An exposed leucine on one of the target's helices is the landmark of this site, a greasy side chain with lysines and an asparagine for neighbours. The target is a bacterial PIN domain-containing protein, and the binder is an antibody Fv. All structures and rankings here come from computed predictions of the interface, with no measured affinity behind them.

Target sequence: MKQKIYIETSVISYLVANTSKDLVIAAHQASTVDMWNQIDEFDVFISDMVIQESSRGDKKQSCDRLNKLKNIPALKIDDEAKKLAKALLDGKAIPEKCPEDALHISVAAINGIDVIITWNFKHINNPFTRKMIRTIIESKGIVCPEICSPEELIGENL

Starting design: VH: EVQLVQSGAEVKKPGASVKVSCKASGYTSDILVTHWVRQAPGQGLEWIGGILPGLGKTYYRRKFQGRVTMTADTSTSTVYMELSSLRSEDTAVYYCAREELDDDTGDVYLAYWGQGTLVTVSS VL: DVQVTQSPSSLSASVGDRVTITCRSSQSTNDLGLKSYLSWYLHKPGKAPQLLIYDASTRASGVPDRFSGSGSGTDFTLTISSLQPEDFATYYCLQQSFASLTFGQGTKVEIK

H: and L: mark the antibody's heavy and light chains, and residues without a prefix belong to the target. Numbering runs sequentially along each chain rather than following an antibody scheme.

That leucine is Leu66. In the starting design, H:Ile31 and H:Leu55 lie against it, while the light chain covers the surface around Asp48, Met49 and Gln52 and reaches across to Lys82 and Leu103. Each variant is built on the best design so far, called the reference, and compared with it.

The first variant puts tyrosine in place of H:Leu55, a CDR-H2 residue nestled among Ile51, Leu66, Leu69 and Lys70. It scores below the reference and is dropped. The prediction gives no reliable placement for this variant, so it is only a guess that the ring is too bulky for the spot.

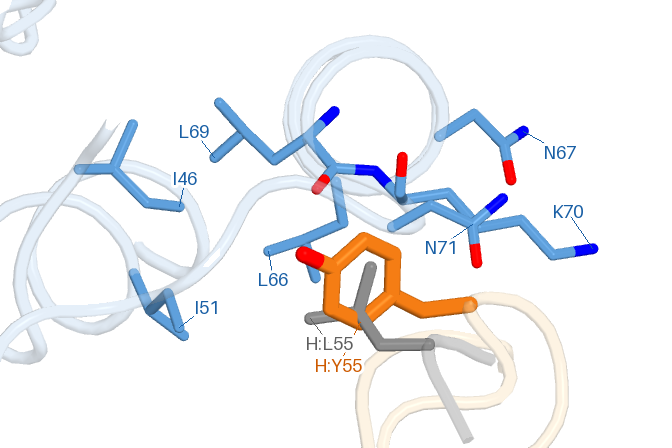
Tyrosine in place of H:Leu55 near Ile51, Leu66, Leu69 and Lys70, with the old side chain gray, the new one orange and target residues blue. Only one of the repeated predictions is pictured each time, with dashes for its possible hydrogen bonds; only those that persist from model to model count as bonds in the text.

Two CDR-H3 mutations come together: glutamate in place of H:Asp103, which just grazes Lys59, and alanine in place of H:Asp107, which has no consistent contact with the target. The pair scores above the reference, and both are carried forward. H:Glu103 now rests against Lys59, H:Lys57 meets Ile51, and L:Lys35 gains a backbone hydrogen bond to Gln52. The longer acid may reach the lysine more easily, but its effect cannot be separated from removing the charge at H:107.

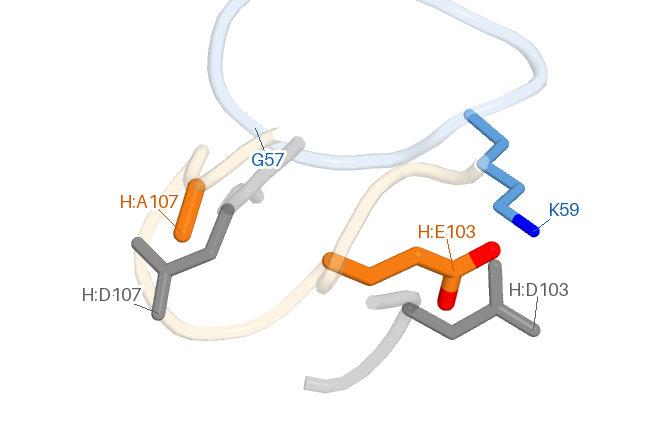
Glutamate in place of H:Asp103 and alanine in place of H:Asp107, shown with Gly57 and Lys59 and with the old binder laid onto the new pose.

Next comes isoleucine in place of H:Gly54, a CDR-H2 residue that by now only brushes Lys70, along with glycine in place of H:Glu103, the partner of Lys59. This variant scores far above the reference and replaces it. H:Ile54 sits on Leu66 and H:Tyr59 gains a hydrogen bond to Asp48. H:Gly103 has no lasting contact, H:Lys57 leaves Ile51, and the backbone hydrogen bonds from L:Gly33 and L:Lys35 to Gln52 disappear. Covering an exposed leucine plausibly outweighs those losses, though a more flexible CDR-H3 could contribute too.

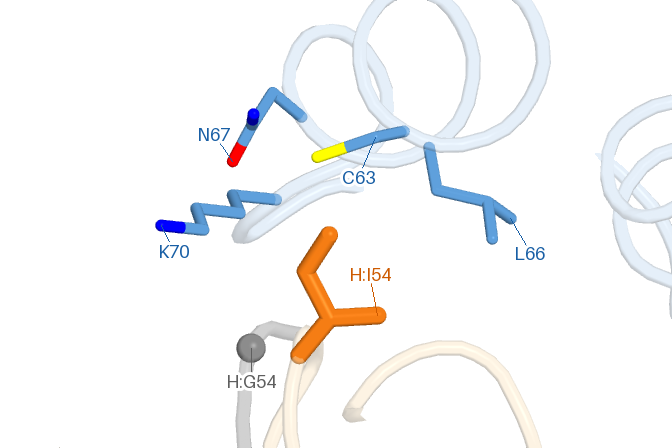
Isoleucine in place of H:Gly54, beside Cys63, Leu66, Asn67 and Lys70.

Within CDR-H2, glutamine in place of H:Ile54 is combined with histidine in place of H:Tyr59, changing the residues that touch Leu66 and Asp48 respectively. The result scores far below the reference. Glutamine hydrogen bonds to Asn67 instead of covering Leu66, and the shorter histidine hardly reaches Asp48. Either loss could be responsible, and neither mutation is kept.

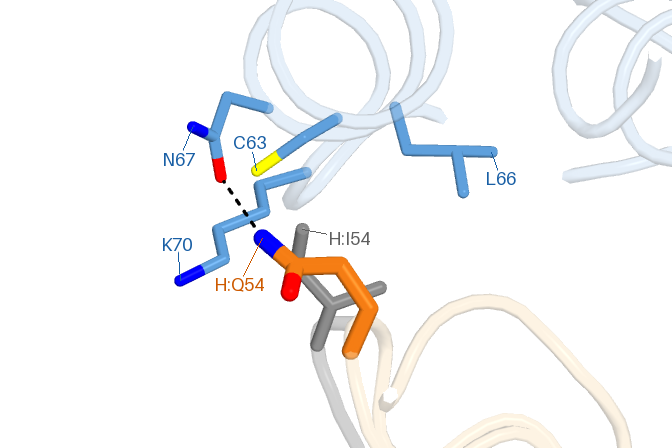
Glutamine in place of H:Ile54, with Cys63, Leu66, Asn67 and Lys70.

Another variant pairs histidine in place of H:Tyr59, the hydrogen bond partner of Asp48, with leucine in place of L:Phe98, which lies against Asp48, Ile51 and Gln52 from CDR-L3. It scores below the reference, which stands. Histidine again makes only glancing contact with Asp48, while leucine keeps Asp48 and Ile51 but misses Gln52. A new salt bridge from H:Lys57 to Asp48 apparently fails to compensate, although this comparison alone cannot divide the cost between the mutations.

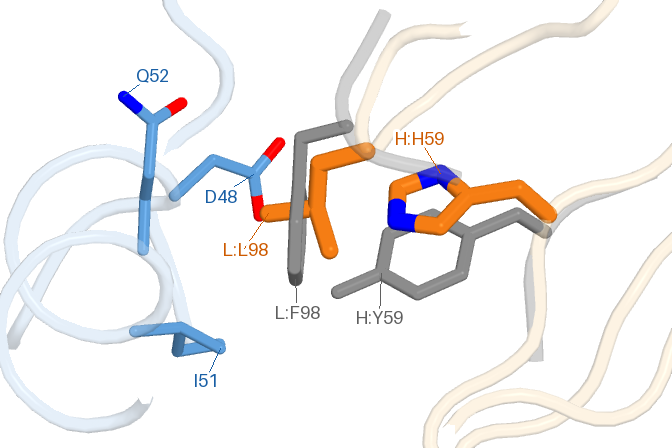
Leucine in place of L:Phe98 and histidine in place of H:Tyr59, around Asp48, Ile51 and Gln52.

Glycine in place of H:Tyr27, a CDR-H1 residue at the fringe of Lys59, is tested with tyrosine in place of H:Ile54, which sits on Leu66. Together they score far below the reference. H:Tyr54 touches Leu66, Asn67 and Lys70 and hydrogen bonds to Asn67, but H:Ile31 loses Lys59 and H:Leu55 loses Leu69. The large ring may win its contacts by displacing its neighbours, or the glycine may loosen CDR-H1.

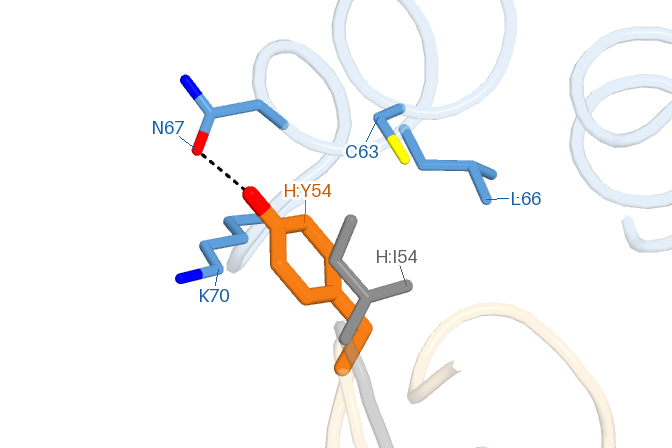
Tyrosine in place of H:Ile54, next to Cys63, Leu66, Asn67 and Lys70.

Valine in place of H:Leu55 shortens a side chain that currently contacts Ile51, Leu69 and Lys70. On its own, this mutation scores below the reference. Valine touches Leu66 and Leu69 but gives up Ile51 and Lys70. It is still hydrophobic, so the likely problem is that it cannot span the patch as leucine does.

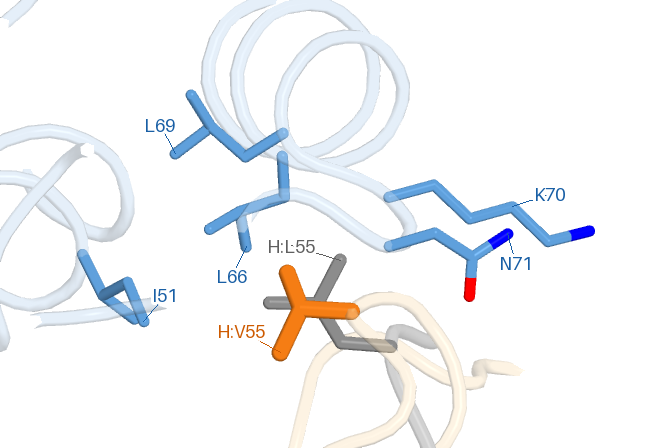
Valine in place of H:Leu55, among Ile51, Leu66, Leu69 and Lys70.

In CDR-H1, alanine in place of H:Ile31 trims a residue lying across Lys59, Cys63 and Leu66. The variant scores about level with the reference, so isoleucine stays. Alanine only skims Ser55, Ser62, Cys63 and Leu66, H:Tyr59 loses its hydrogen bond to Asp48, and H:Lys57 picks up Ile51. That gain may offset the losses, but the contacts do not clearly explain why so little changes.

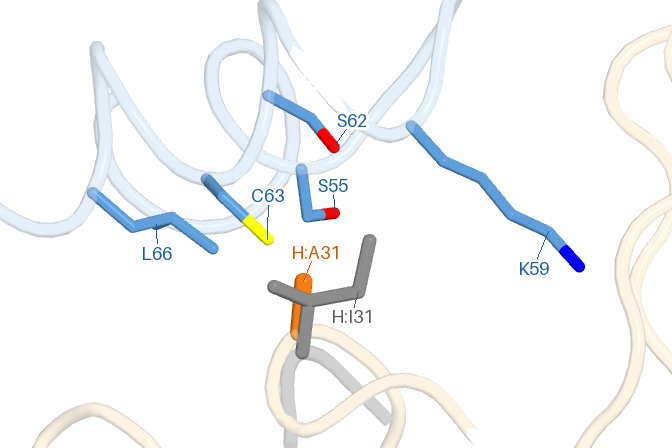
Alanine in place of H:Ile31, facing Ser55, Lys59, Ser62, Cys63 and Leu66.

Tyrosine in place of H:Leu55 is then tried on the current reference, where the leucine has H:Ile54 beside it and touches Ile51, Leu69 and Lys70. Here it scores far below the reference. The ring keeps those partners and adds Ile46, yet H:Ile31 comes off Lys59 and L:Phe98 comes off Gln52. Losses in both chains suggest that making room for tyrosine shifts the whole Fv.

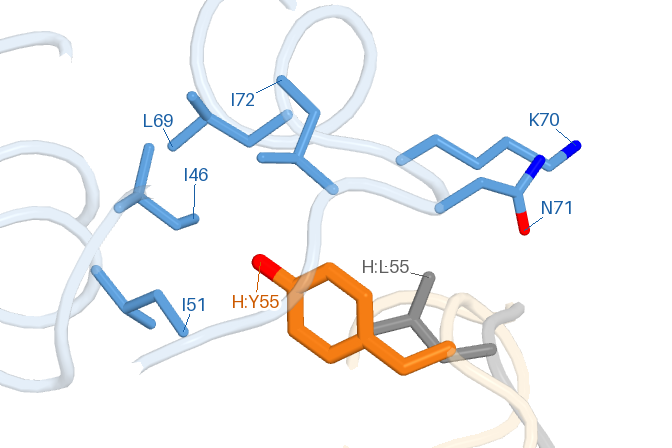
Tyrosine in place of H:Leu55 near Ile46, Ile51, Leu69 and Lys70, with the old binder superimposed on the new pose.

The next variant has isoleucine in place of H:Val108, a CDR-H3 residue with no stable target contact, and tyrosine in place of L:Asp31, which forms a salt bridge from CDR-L1 to Lys82. It scores about the same as the reference and is not adopted. H:Ile108 likewise finds no regular partner, while L:Tyr31 leans on Lys82. Packing against the lysine may substitute for the charge pair, or the salt bridge may be worth little to begin with.

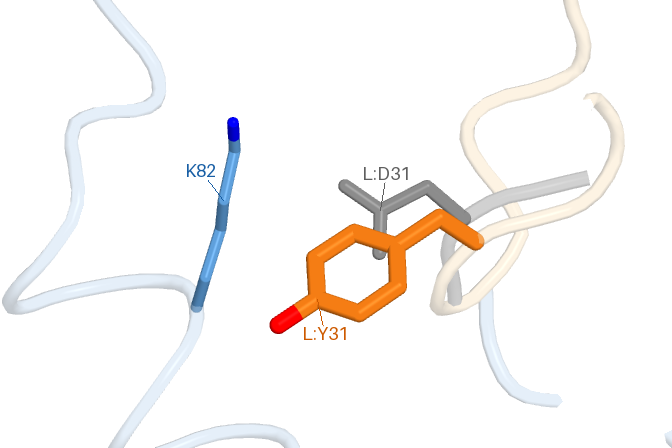
Tyrosine in place of L:Asp31, beside Lys82.

Tyrosine in place of H:Ile31 comes with valine in place of H:Leu55. The isoleucine covers Lys59, Cys63 and Leu66, and the leucine covers Ile51, Leu69 and Lys70. This combination scores far below the reference. Tyrosine holds Cys63 and Leu66 without Lys59, valine retains only Leu69, and the hydrogen bond from H:Tyr59 to Asp48 goes. Since valine alone costs less, the bulky ring probably adds to the damage, at least in this pairing.

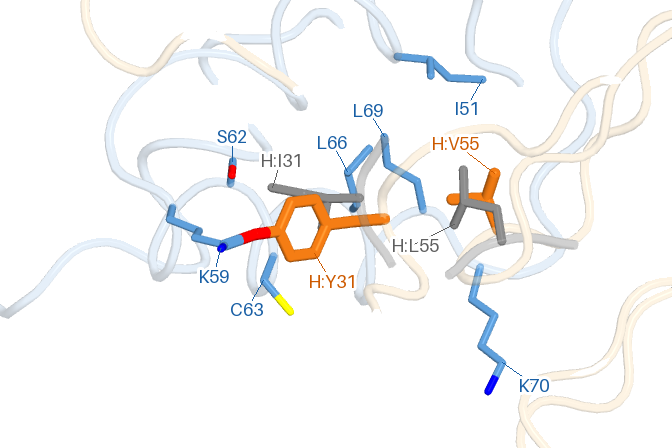
Tyrosine in place of H:Ile31 and valine in place of H:Leu55, with Ile51, Lys59, Cys63, Leu66, Leu69 and Lys70.

With arginine in place of H:Tyr59, a positive charge replaces the side chain that hydrogen bonds to Asp48. The variant scores below the reference, even though arginine does form a salt bridge with Asp48. Ordering a flexible side chain and stripping water from its charge may cost more than the pairing returns. Tyrosine offers reach on a rigid ring, a combination that neither arginine nor histidine has.

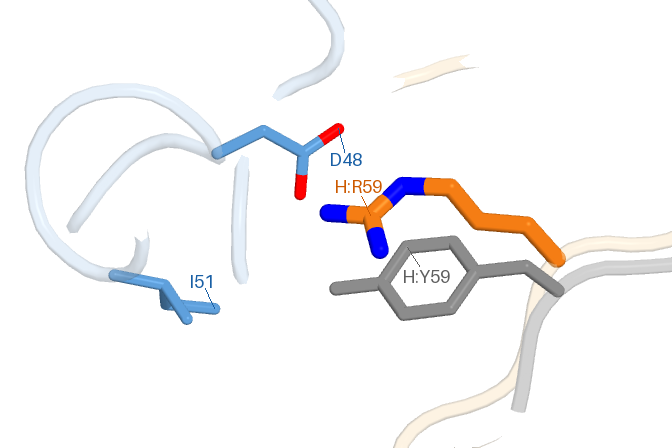
Arginine in place of H:Tyr59, near Asp48 and Ile51.

Asparagine in place of H:Ile54 exchanges the residue on Leu66 for a polar one of similar size. This single mutation scores far below the reference. Like glutamine, asparagine hydrogen bonds to Asn67 and gives up the packing against Leu66. Every variant with that hydrogen bond from H:54 fares badly, including the tyrosine one, which suggests that a compact hydrophobic fit matters more here.

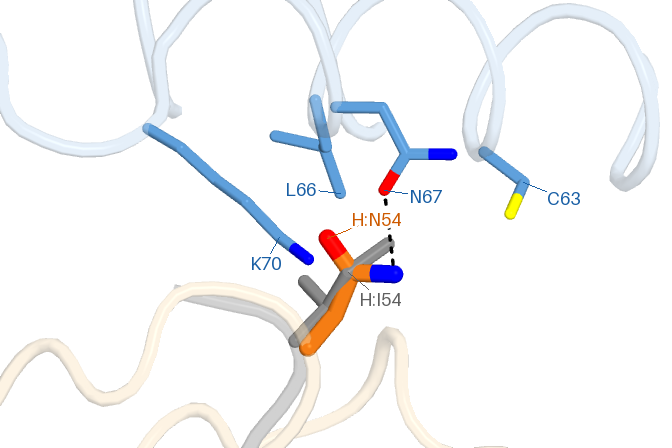
Asparagine in place of H:Ile54, alongside Cys63, Leu66, Asn67 and Lys70.

Leucine in place of L:Phe98 is also tested alone, removing the ring that contacts Asp48, Ile51 and Gln52. It scores far above the reference and is carried forward. Leucine keeps the same partners, H:Tyr59 now packs against Asp48 as well as hydrogen bonding to it, and L:Leu32 gains Ala85 and Leu89. Meanwhile L:Asp31 loses its salt bridge to Lys82, and L:Leu34 leaves Leu103. The smaller side chain probably lets the surrounding loops settle closer. The earlier variant carrying this leucine differs only by histidine at H:59, which points to the histidine as the liability there.

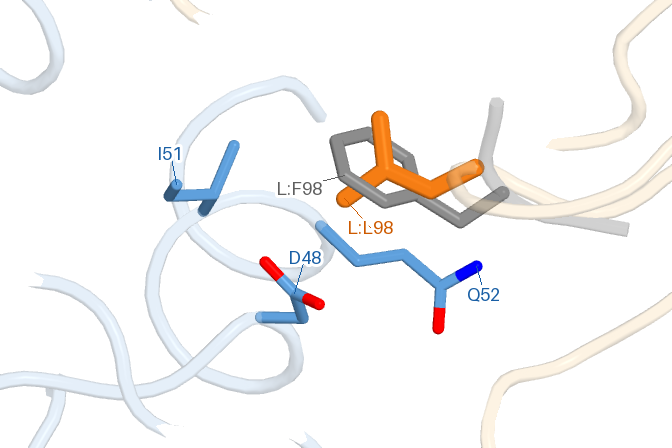
Leucine in place of L:Phe98, against Asp48, Ile51 and Gln52.

Methionine in place of H:Leu101 lengthens a CDR-H3 residue that only lightly meets Ser55 and Arg56. It scores roughly even with the reference, and leucine is retained. Methionine does make fuller contact with both residues, but this polar patch may offer little reward for a flexible, nonpolar side chain.

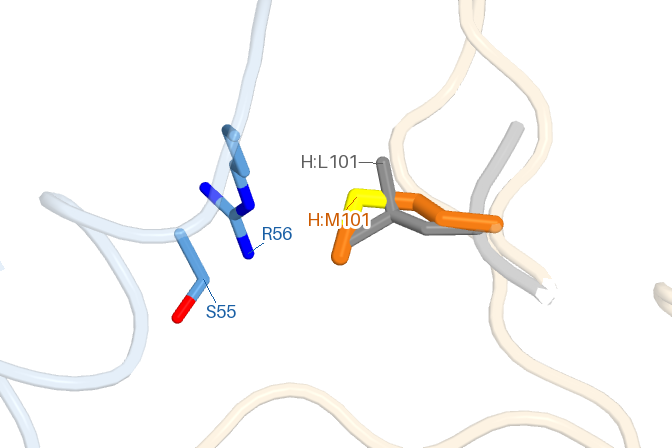
Methionine in place of H:Leu101, by Ser55 and Arg56.

The best design overall has isoleucine in place of H:Gly54, glycine in place of H:Asp103, alanine in place of H:Asp107 and leucine in place of L:Phe98. It scores far above the starting design, and its interface is predicted with confidence.

Final design: VH: EVQLVQSGAEVKKPGASVKVSCKASGYTSDILVTHWVRQAPGQGLEWIGGILPILGKTYYRRKFQGRVTMTADTSTSTVYMELSSLRSEDTAVYYCAREELDGDTGAVYLAYWGQGTLVTVSS VL: DVQVTQSPSSLSASVGDRVTITCRSSQSTNDLGLKSYLSWYLHKPGKAPQLLIYDASTRASGVPDRFSGSGSGTDFTLTISSLQPEDFATYYCLQQSLASLTFGQGTKVEIK

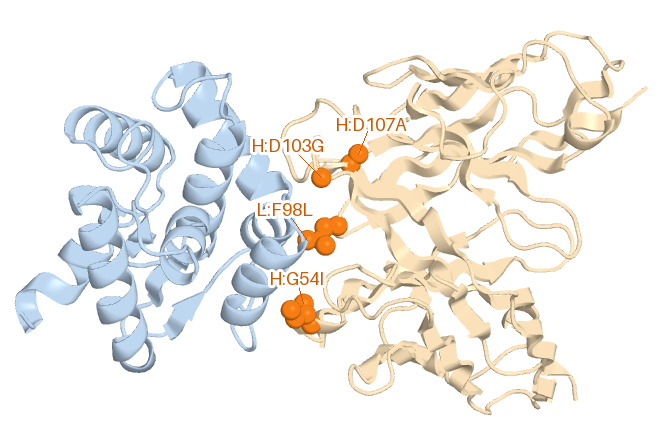
The whole final complex, with the target pale blue, the binder pale orange and the side chains that differ from the start as orange spheres.

Against this target, the predictions favor medium-sized aliphatic side chains: isoleucine at H:54 on Leu66, leucine at H:55 spanning Ile51, Leu66, Leu69 and Lys70, and leucine at L:98 against Asp48, Ile51 and Gln52. At H:59 they prefer tyrosine to histidine or arginine as the partner for Asp48. L:Leu32 and L:Leu34 extend the modelled packing, H:Glu100 pairs with Lys59, and L:Lys35 makes a backbone hydrogen bond to Gln52, though no variant tests these positions. There appears to be room for alanine at H:31, tyrosine at L:31 or methionine at H:101.

The predictions argue against polar amides at H:54, against either valine or tyrosine at H:55, and, less firmly, against large rings at H:31 and H:54. They give no support to trading a well-fitted side chain for an extra hydrogen bond or salt bridge.